# Varying a minibinder against phosphoribosylglycinamide formyltransferase

A glutamate on a helix, its charge set beside a run of mostly nonpolar side chains, marked the binding site on phosphoribosylglycinamide formyltransferase from Pseudomonadota. Next to that helix, a target strand offered its backbone for pairing with a 69-residue minibinder.

Target sequence: MKRVAILISGRGSNMAAILDAVRAGEIAANVIGVISNRPAAPGLALASERGVPTVAIDHMAFADRAAFERELSGAIDAFSPDLIVLAGFMRVLGADFVARYRGRMLNIHPSLLPAYPGLDTHAQALADGVKVHGCTVHFVTQDVDHGPIVAQAAVAVHDGDDEAALAARVLRAEHRILVAAVRWFCDDRLVIDGNRVRVKHELTGADTLLVPALQ

Starting binder sequence: DDIVFEIGAYRLRLNPKTRVLSYSRVDPNAPVNPDDDRSFVVRDPATGTRFRLGFRNGRPNFARELPPQ

Folding the sequences together gives this model.
Amino acid sequence: MKRVAILISGRGSNMAAILDAVRAGEIAANVIGVISNRPAAPGLALASERGVPTVAIDHMAFADRAAFERELSGAIDAFSPDLIVLAGFMRVLGADFVARYRGRMLNIHPSLLPAYPGLDTHAQALADGVKVHGCTVHFVTQDVDHGPIVAQAAVAVHDGDDEAALAARVLRAEHRILVAAVRWFCDDRLVIDGNRVRVKHELTGADTLLVPALQ
Amino acid sequence: DDIVFEIGAYRLRLNPKTRVLSYSRVDPNAPVNPDDDRSFVVRDPATGTRFRLGFRNGRPNFARELPPQ
């Protein structure tokens, strides 16, 4: 079974979705550790309640990013993971760190990349009046939010949505595609080819999404 | 209340309710012994609950509650 480490900074709902899928037998993996840059992150307690080892490394205790990343890399490597999942991990990672985990580090981002890299994606989507928003799972590279895309989920933006309603709809889609992407990695179904990712034995989905519906 | 202590180059903090282990380095320049896989027992003074904490690859890695004696 593949060994999975998950990095979080907050509540960890995406992490919880992965833990639940592993427990249900939907992902052939062992989640061997959950690591946070914030000792008070609520997701750490959640992971611990589920019997997963947790470690927190307070980034505020380090003089610079390189010192923190050396400790973080050491903590990750102490778990001997095959896959690292950034699930709401809110730190920009340096080039050396990213290079160490090339091809085995995934991130979930709450937009249809390349649209809305960075923060506050739901507010930006609402302000721009888009009809379709969503989320993206991608491999992490030195370019923040620009690595090869594994999966995307499109989410309708409804008239009358506020930021909270849209964020909740996107988050439900995030759980689905992140679990799928982790499963595909753990089943050796992902093939990285330059800036593309192919999924072996991929099922064909719908070709068109219309928002609002015509008629 | 968290259990706070230092072992070698690390300051460790254990939340005895959640079992969350956190750490920082007391000395960022101290060498890490990658063969350090020690474990040891600490006790929550408020409840008497015992925990086994352990190193892996020279870093704090886990905390596990032990059954009552």
């Amino acid at each position: 079974m593949k060994r999975v480490a998950i990095l979080i900074s907050g509540r960890g709902s995406n992490m919880a979705a992965i833990l639940d899928a592993v427990r249900a037998g939907e992902i052939a993996a062992n989640v061997i550790g959950v690591i946070s840059n914030r000792p008070a992150a609520p997701g750490l307690a959640l992971a611990s309640e589920r019997g997963v080892p947790t470690v927190a490394i307070d980034h505020m205790a380090f003089a610079d990013r390189a010192a923190f990343e050396r400790e973080l890399s050491g903590a990750i490597d102490a778990f001997s993971p095959d896959l690292i999942v950034l699930a709401g991990f809110m730190r920009v990672l340096g080039a050396d760190f990213v290079a160490r985990y090339r091809g085995r580090m995934l991130n979930i981002h709450p937009s249809l990349l390349p649209a809305y890299p960075g923060l506050d994606t739901h507010a930006q989507a609402l302000a721009d009046g888009v009809k379709v928003h969503g989320c993206t799972v991608h491999f992490v590279t030195q370019d923040v939010d620009h690595g090869p895309i594994v999966a995307q989920a499109a989410v309708a933006v409804h008239d009358g949505d506020d930021e909270a309603a849209l964020a909740a709809r996107v988050l439900r889609a995030e759980h689905r595609i992140l679990v799928a992407a982790v499963r595909w990695f753990c089943d050796d179904r992902l093939v990285i080819d330059g800036n593309r990712v192919r999924v072996k034995h991929e099922l064909t989905g719908a070709d068109t999404l219309l928002v609002p519906a015509l008629q | 209340d968290d259990i706070v202590f230092e072992i070698g180059a690390y300051r460790l903090r254990l939340n005895p309710k959640t079992r969350v282990l956190s750490y920082s380095r007391v000395d960022p320049n101290a060498p890490v012994n990658p063969d350090d896989d020690r474990s040891f027992v600490v006790r929550d003074p408020a409840t008497g609950t015992r925990f086994r904490l352990g190193f892996r690859n020279g870093r704090p890695n886990f905390a596990r509650e032990l059954p009552p004696q």

All structures and outcomes here were predicted by a computational model, and none was tested in the laboratory.

At the start, Leu21 and Tyr23 in the binder's third strand made backbone hydrogen bonds with target Ala56. Binder residues 56 to 61 met the helix carrying that glutamate, target Glu71. A script chose the mutations, and each candidate was built on and compared with the incumbent, the best design so far.

## Arg59Leu

Binder Arg59, in the sixth strand, formed a salt bridge with target Glu71 and lay against target Gly74. Changing it to leucine brought a predicted loss, and the starting design stayed. The candidate could not be placed reliably on the target. Leucine cannot pair with a carboxylate, so the missing charge was a likely cause.

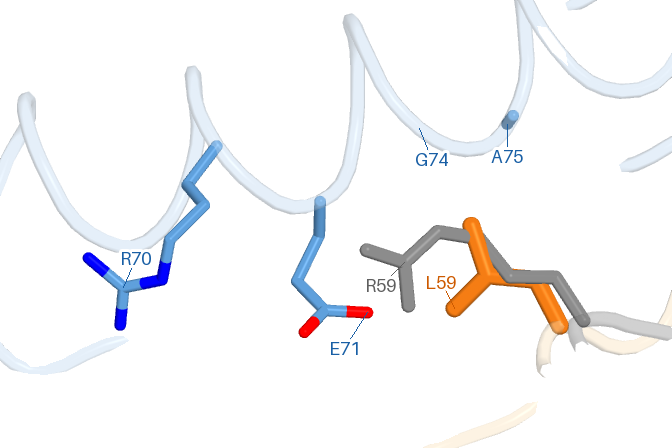
Arg59Leu near target Arg70, Glu71, Gly74 and Ala75, with the old side chain in gray, the new one in orange and target residues in blue. In every panel, a dashed line is a polar contact in that particular model; the text counts only contacts that most of the models share.

## Arg56Met

Methionine replaced binder Arg56, which rested on target Ala78 from the fifth strand. This was predicted to impair binding and was dropped. No dependable arrangement of the complex emerged. Methionine is also long and flexible, which suggested that arginine contributed more than a nonpolar stalk.

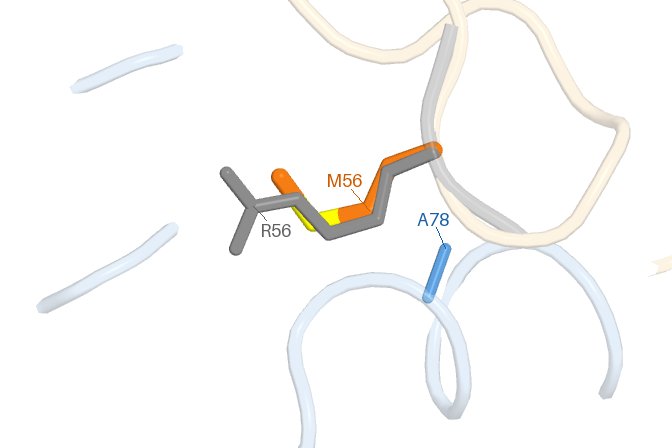
Arg56Met beside target Ala78.

## Asn61Pro

In the sixth strand, binder Asn61 leaned on target Phe79. Proline there produced a large predicted loss, so asparagine remained. The binding geometry became uncertain, perhaps because proline lacks a backbone amide hydrogen and can distort a strand.

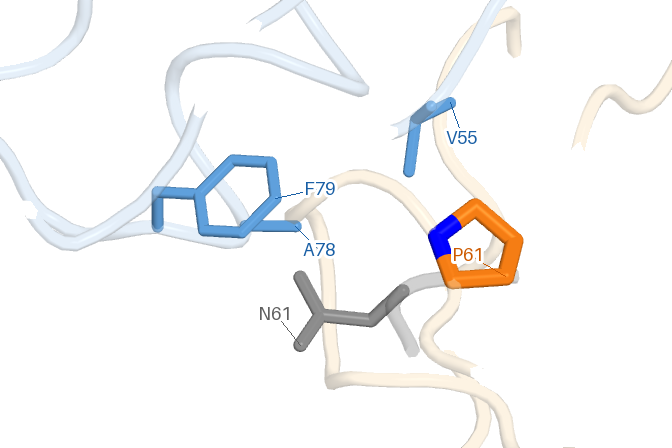
Asn61Pro overlaid on the incumbent's pose, with target Val55, Ala78 and Phe79.

## Arg56Trp

This candidate put tryptophan in place of binder Arg56, the neighbor of target Ala78. Predicted binding fell sharply, and the mutation was discarded. With no trustworthy pose to inspect, the reason had to be inferred: both replacements removed the charge, and the rigid indole may also have been harder to accommodate than methionine.

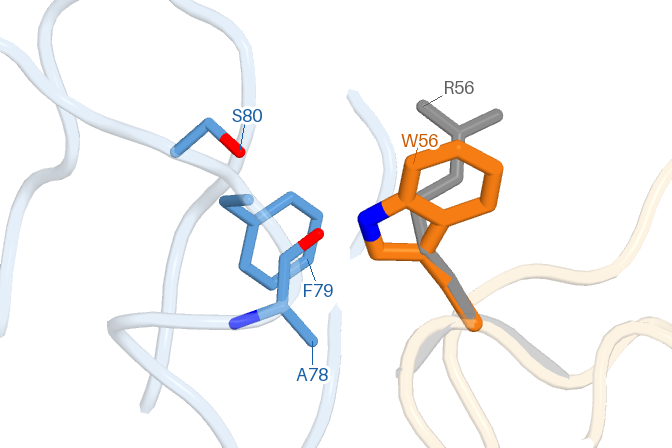
Arg56Trp overlaid on the incumbent's pose, with target Ala78, Phe79 and Ser80.

## Val20Leu + Tyr23Leu + Ser24Phe

Three residues of the binder's third strand changed together. Val20 had contacted target Leu44, Tyr23 had covered target Val55 and Ile57, and Ser24 had grazed target Ala61. The result was a large predicted loss, and none was kept. The model found no convincing placement. Reshaping the pairing strand may have spoiled its fit, but no single mutation could be blamed.

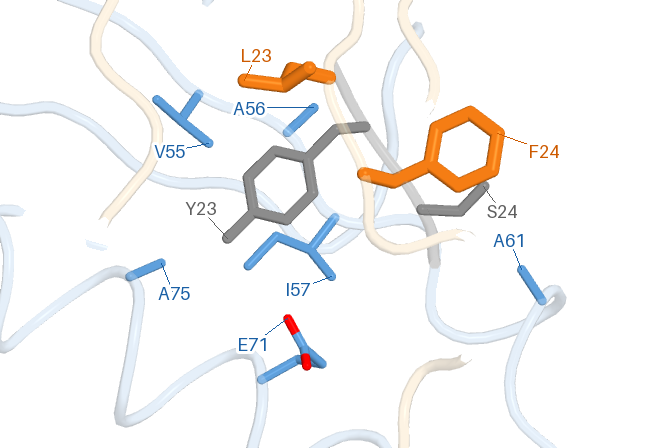
Tyr23Leu and Ser24Phe overlaid on the incumbent's pose, with target Val55, Ala56, Ile57, Ala61, Glu71 and Ala75.

## Arg25Pro

Binder Arg25, in the third strand, lay along target Glu71 and formed a salt bridge with it. Proline was predicted to improve binding, and this candidate became the incumbent. Pro25 gave up the salt bridge and settled against target Phe62. Proline rings often sit well on aromatic faces, and a stiffer backbone may also have helped, while binder Arg59 still paired with the glutamate.

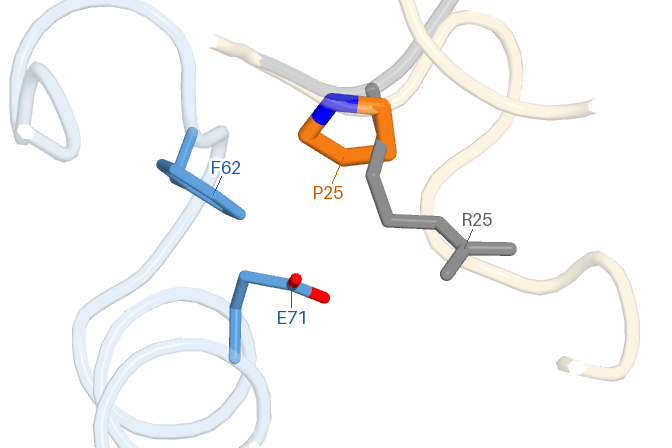
Arg25Pro with target Phe62 and Glu71.

## Val20Tyr

Tyrosine was substituted for binder Val20, which touched target Leu44. A large predicted loss followed, so valine was retained. The candidate had no well-defined position on the target, possibly because a phenol ring needed more room than was available beside the paired strands.

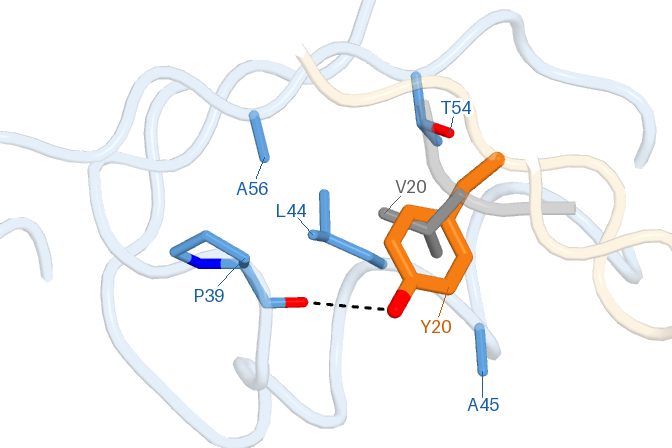
Val20Tyr among target Pro39, Leu44, Ala45, Thr54 and Ala56.

## Asn29Phe

Asn29, in a binder loop, only brushed target Arg70. Its mutation to phenylalanine was predicted to impair binding and was set aside. The ring made the same marginal contact, so the interface did not explain the loss.

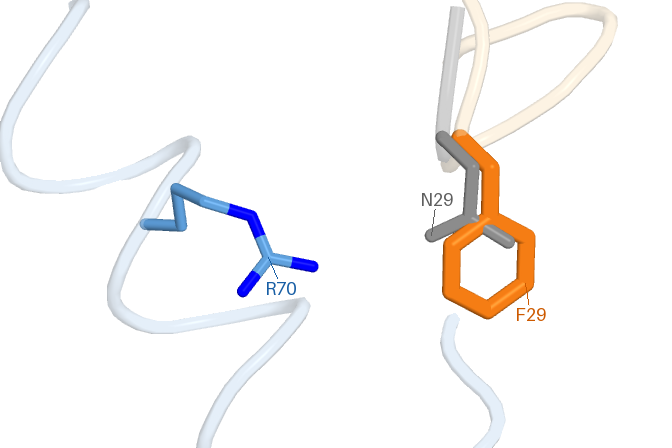
Asn29Phe near target Arg70.

## Asn61Ser

Binder Asn61, against target Phe79, was shortened to serine. The incumbent held, as the candidate showed a predicted loss. Ser61 merely skimmed target Pro53, Thr54, Val55 and Phe79, and was probably too small to keep the close fit against the aromatic ring.

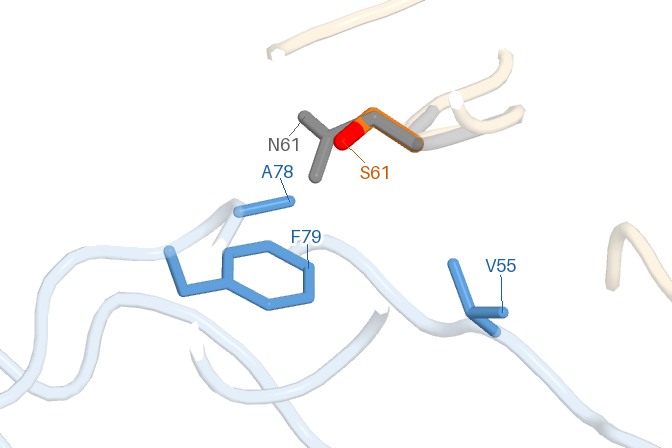
Asn61Ser with target Val55, Ala78 and Phe79.

## Tyr23Val

In the incumbent, binder Tyr23 spanned target Val55, Ile57 and Glu71 while its backbone paired with target Ala56. Valine caused a large predicted loss and was rejected. No reliable complex was modelled. Although valine suits strands, it presumably could not reach from the target's strand to its helix as the ring had.

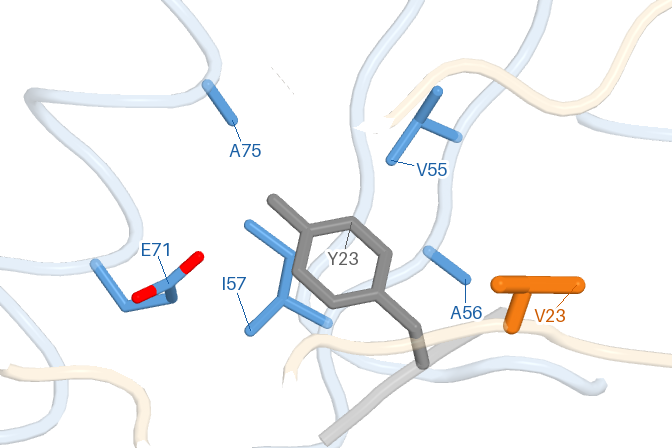
Tyr23Val overlaid on the incumbent's pose, with target Val55, Ala56, Ile57, Glu71 and Ala75.

## Asp35Arg

Arginine reversed the charge of binder Asp35, a loop residue with no lasting target contact. The mutation gave a predicted gain and joined Pro25 in the incumbent. Arg35 made no persistent contact either, leaving the gain unexplained by the interface. An effect on the loop or on overall charge was possible.

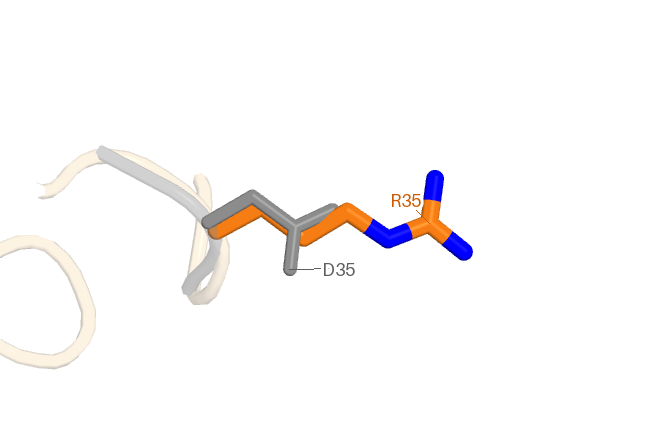
Asp35Arg, with no target residue near enough to be drawn.

## Asn61Met

Methionine took the place of binder Asn61, still in contact with target Phe79. It was predicted to impair binding and was not carried forward. Met61 reached both target Ala78 and Phe79, but binder Asn57 lost its own contact with Ala78. The longer side chain may have gained its contact at a neighbor's expense.

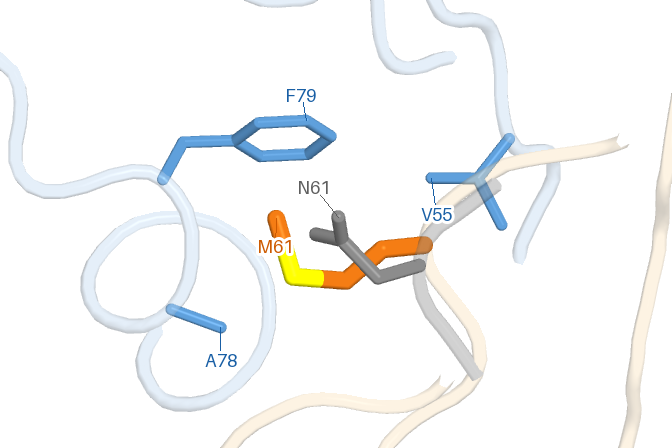
Asn61Met with target Val55, Ala78 and Phe79.

## Arg59Asn

Binder Arg59 now lay across target Glu71 and Gly74, with its salt bridge intact. Exchanging it for asparagine led to a large predicted loss, and arginine stayed. The pose was unresolved. Together with the leucine result, this suggested that neither a nonpolar nor a neutral polar side chain could stand in for arginine's reach and charge.

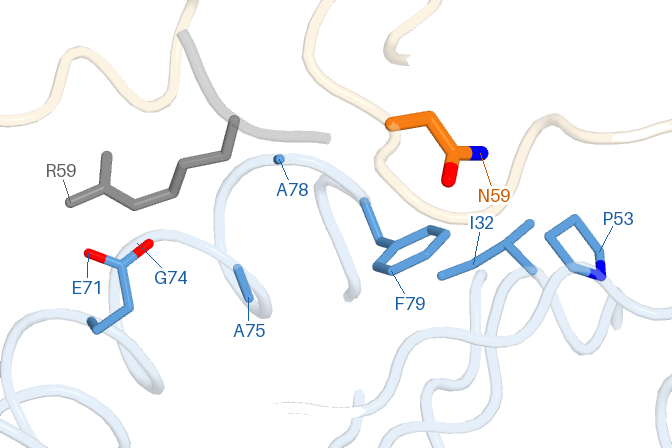
Arg59Asn overlaid on the incumbent's pose, with target residues including Glu71, Gly74, Ala75, Ala78 and Phe79.

## Tyr23Val with Arg35 in place

Valine was tried again at binder Tyr23, which by now hydrogen-bonded to target Glu71 in addition to its earlier contacts. Once more the predicted loss was large, and tyrosine remained. The binder again lacked a credible placement, supporting the inference that a short branched side chain could not replace the ring.

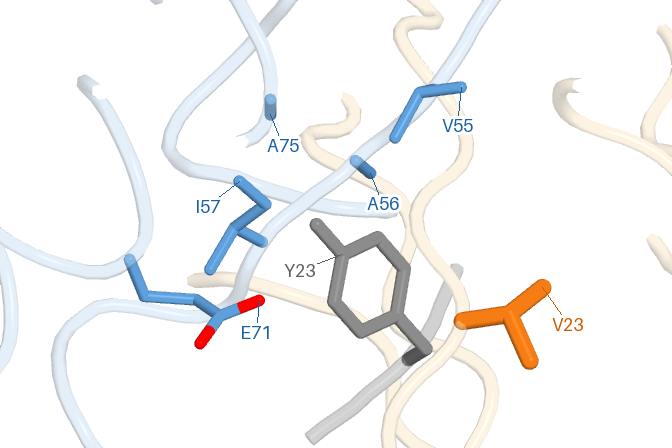
Tyr23Val overlaid on the incumbent's pose, beside target Val55, Ala56, Ile57, Glu71 and Ala75.

## Ser22Thr + Tyr23Ile + Asn57Tyr

This candidate altered binder Ser22, which sat against target Pro39 and Ala56; binder Tyr23, over target Val55, Ile57 and Glu71; and binder Asn57, on target Ala78. The combination was predicted to impair binding severely and was dropped. Its contacts could not be assigned with confidence. Losing Tyr23 was a plausible cause, given the valine results, but the effects were not separated.

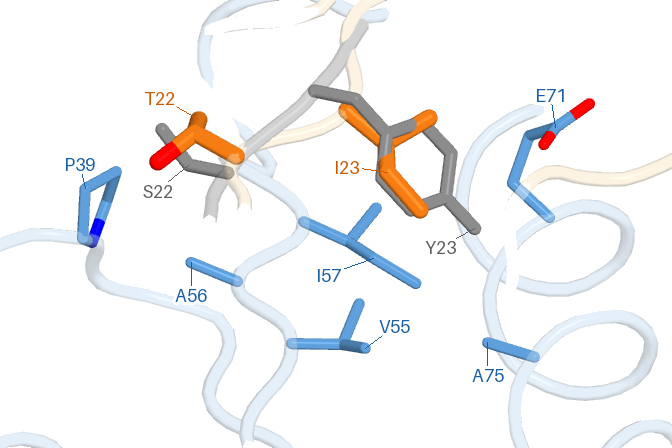
Ser22Thr and Tyr23Ile with target Pro39, Val55, Ala56, Ile57, Glu71 and Ala75.

## Ser22Met

Binder Ser22, next to target Pro39 and Ala56, was lengthened to methionine. A large predicted loss left the incumbent unchanged. No clear binding mode survived, perhaps because the longer side chain held the paired backbones apart.

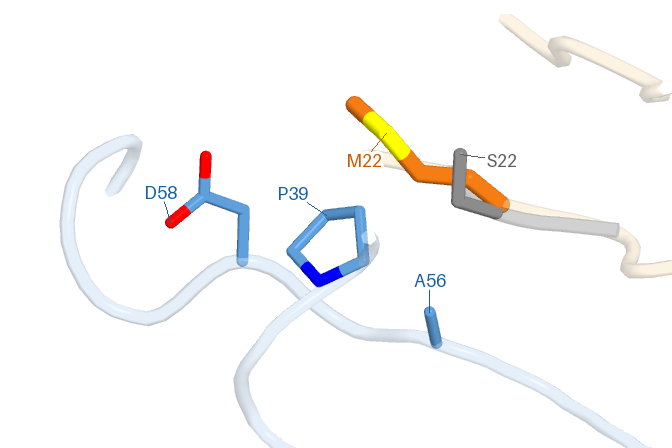
Ser22Met with target Pro39, Ala56 and Asp58.

## Asn57Lys

Lysine replaced binder Asn57, the loop residue touching target Ala78. This yielded a predicted gain and a new incumbent. Lys57 kept that contact and added hydrogen bonds to target Ser80 and the backbone of target Asp77. Its long amine-tipped chain probably suited the oxygen atoms exposed at the end of the helix. Elsewhere, binder Pro25 gained contact with target Glu71, while binder Tyr23 lost its packing against target Val55 and Glu71 and its hydrogen bond to the latter.

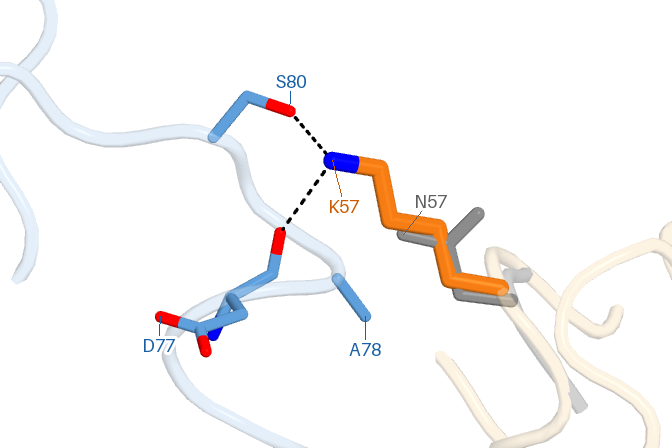
Asn57Lys with target Asp77, Ala78 and Ser80.

## Ile7Arg + Arg19His + Ser22Ala

Of the binder residues changed here, Ile7 had no regular target contact, Arg19 grazed target Ser48 and Thr54, and Ser22 rested on target Pro39 and Ala56. Together the mutations were predicted to improve binding, and all were kept. Contacts at these positions stayed as before, while binder Tyr23 regained target Val55. Alanine may have suited its small nonpolar surroundings, but no mutation could be credited alone.

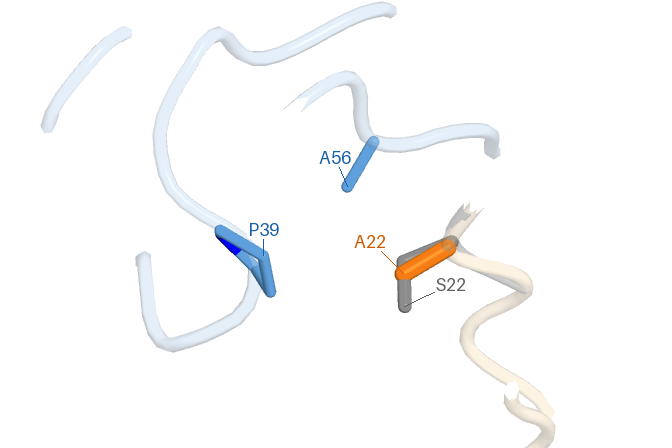
Ser22Ala with target Pro39 and Ala56.

## The resulting design

The best design carried Ile7Arg + Arg19His + Ser22Ala + Arg25Pro + Asp35Arg + Asn57Lys. It showed a large predicted gain over the start, with a confidently modelled interface.

Final binder sequence: DDIVFERGAYRLRLNPKTHVLAYSPVDPNAPVNPRDDRSFVVRDPATGTRFRLGFRKGRPNFARELPPQ

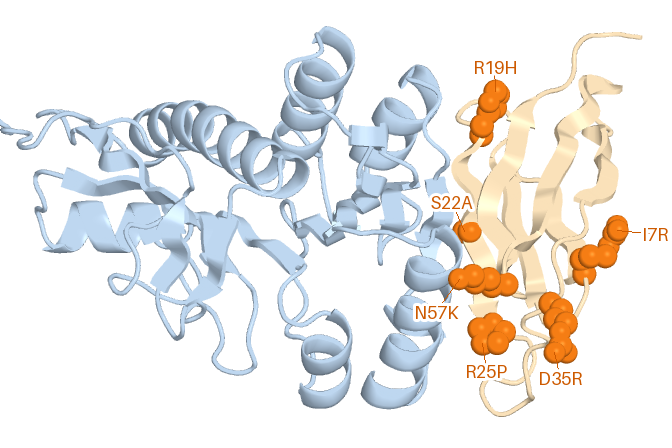
The final complex, with the target in pale blue, the binder in pale orange and side chains that differ from the start as orange spheres.

## What this target wanted from a binder

The predictions favored a binder strand paired with target Ala56 through the backbones of Leu21 and Tyr23. Along it, they preferred a compact valine at 20 against target Leu44, a small residue at 22 against target Pro39, tyrosine at 23 across target Val55, Ile57 and Glu71, and proline at 25 against target Phe62. In the final model, binder Thr18 also met target Ala45 and Ser48, and binder Tyr10 hydrogen-bonded to target Glu71, though neither binder position was varied.

Along the target helix, the predictions favored long, positively charged binder side chains: Arg59 for target Glu71, Arg56 over target Ala78, and Lys57 reaching target Asp77 and Ser80. Against target Phe79, binder Asn61 fared better than serine, methionine or proline.

The changes to avoid in the binder, as predicted, were bulk at 20 or 22, a small aliphatic residue at 23, phenylalanine at 29, and neutral replacements at 56 or 59. Proline and salt bridges both had to be judged by position: proline was favored at 25 but not at 61, and the salt bridge from 25 could be traded away, whereas both replacements at 59 brought predicted losses.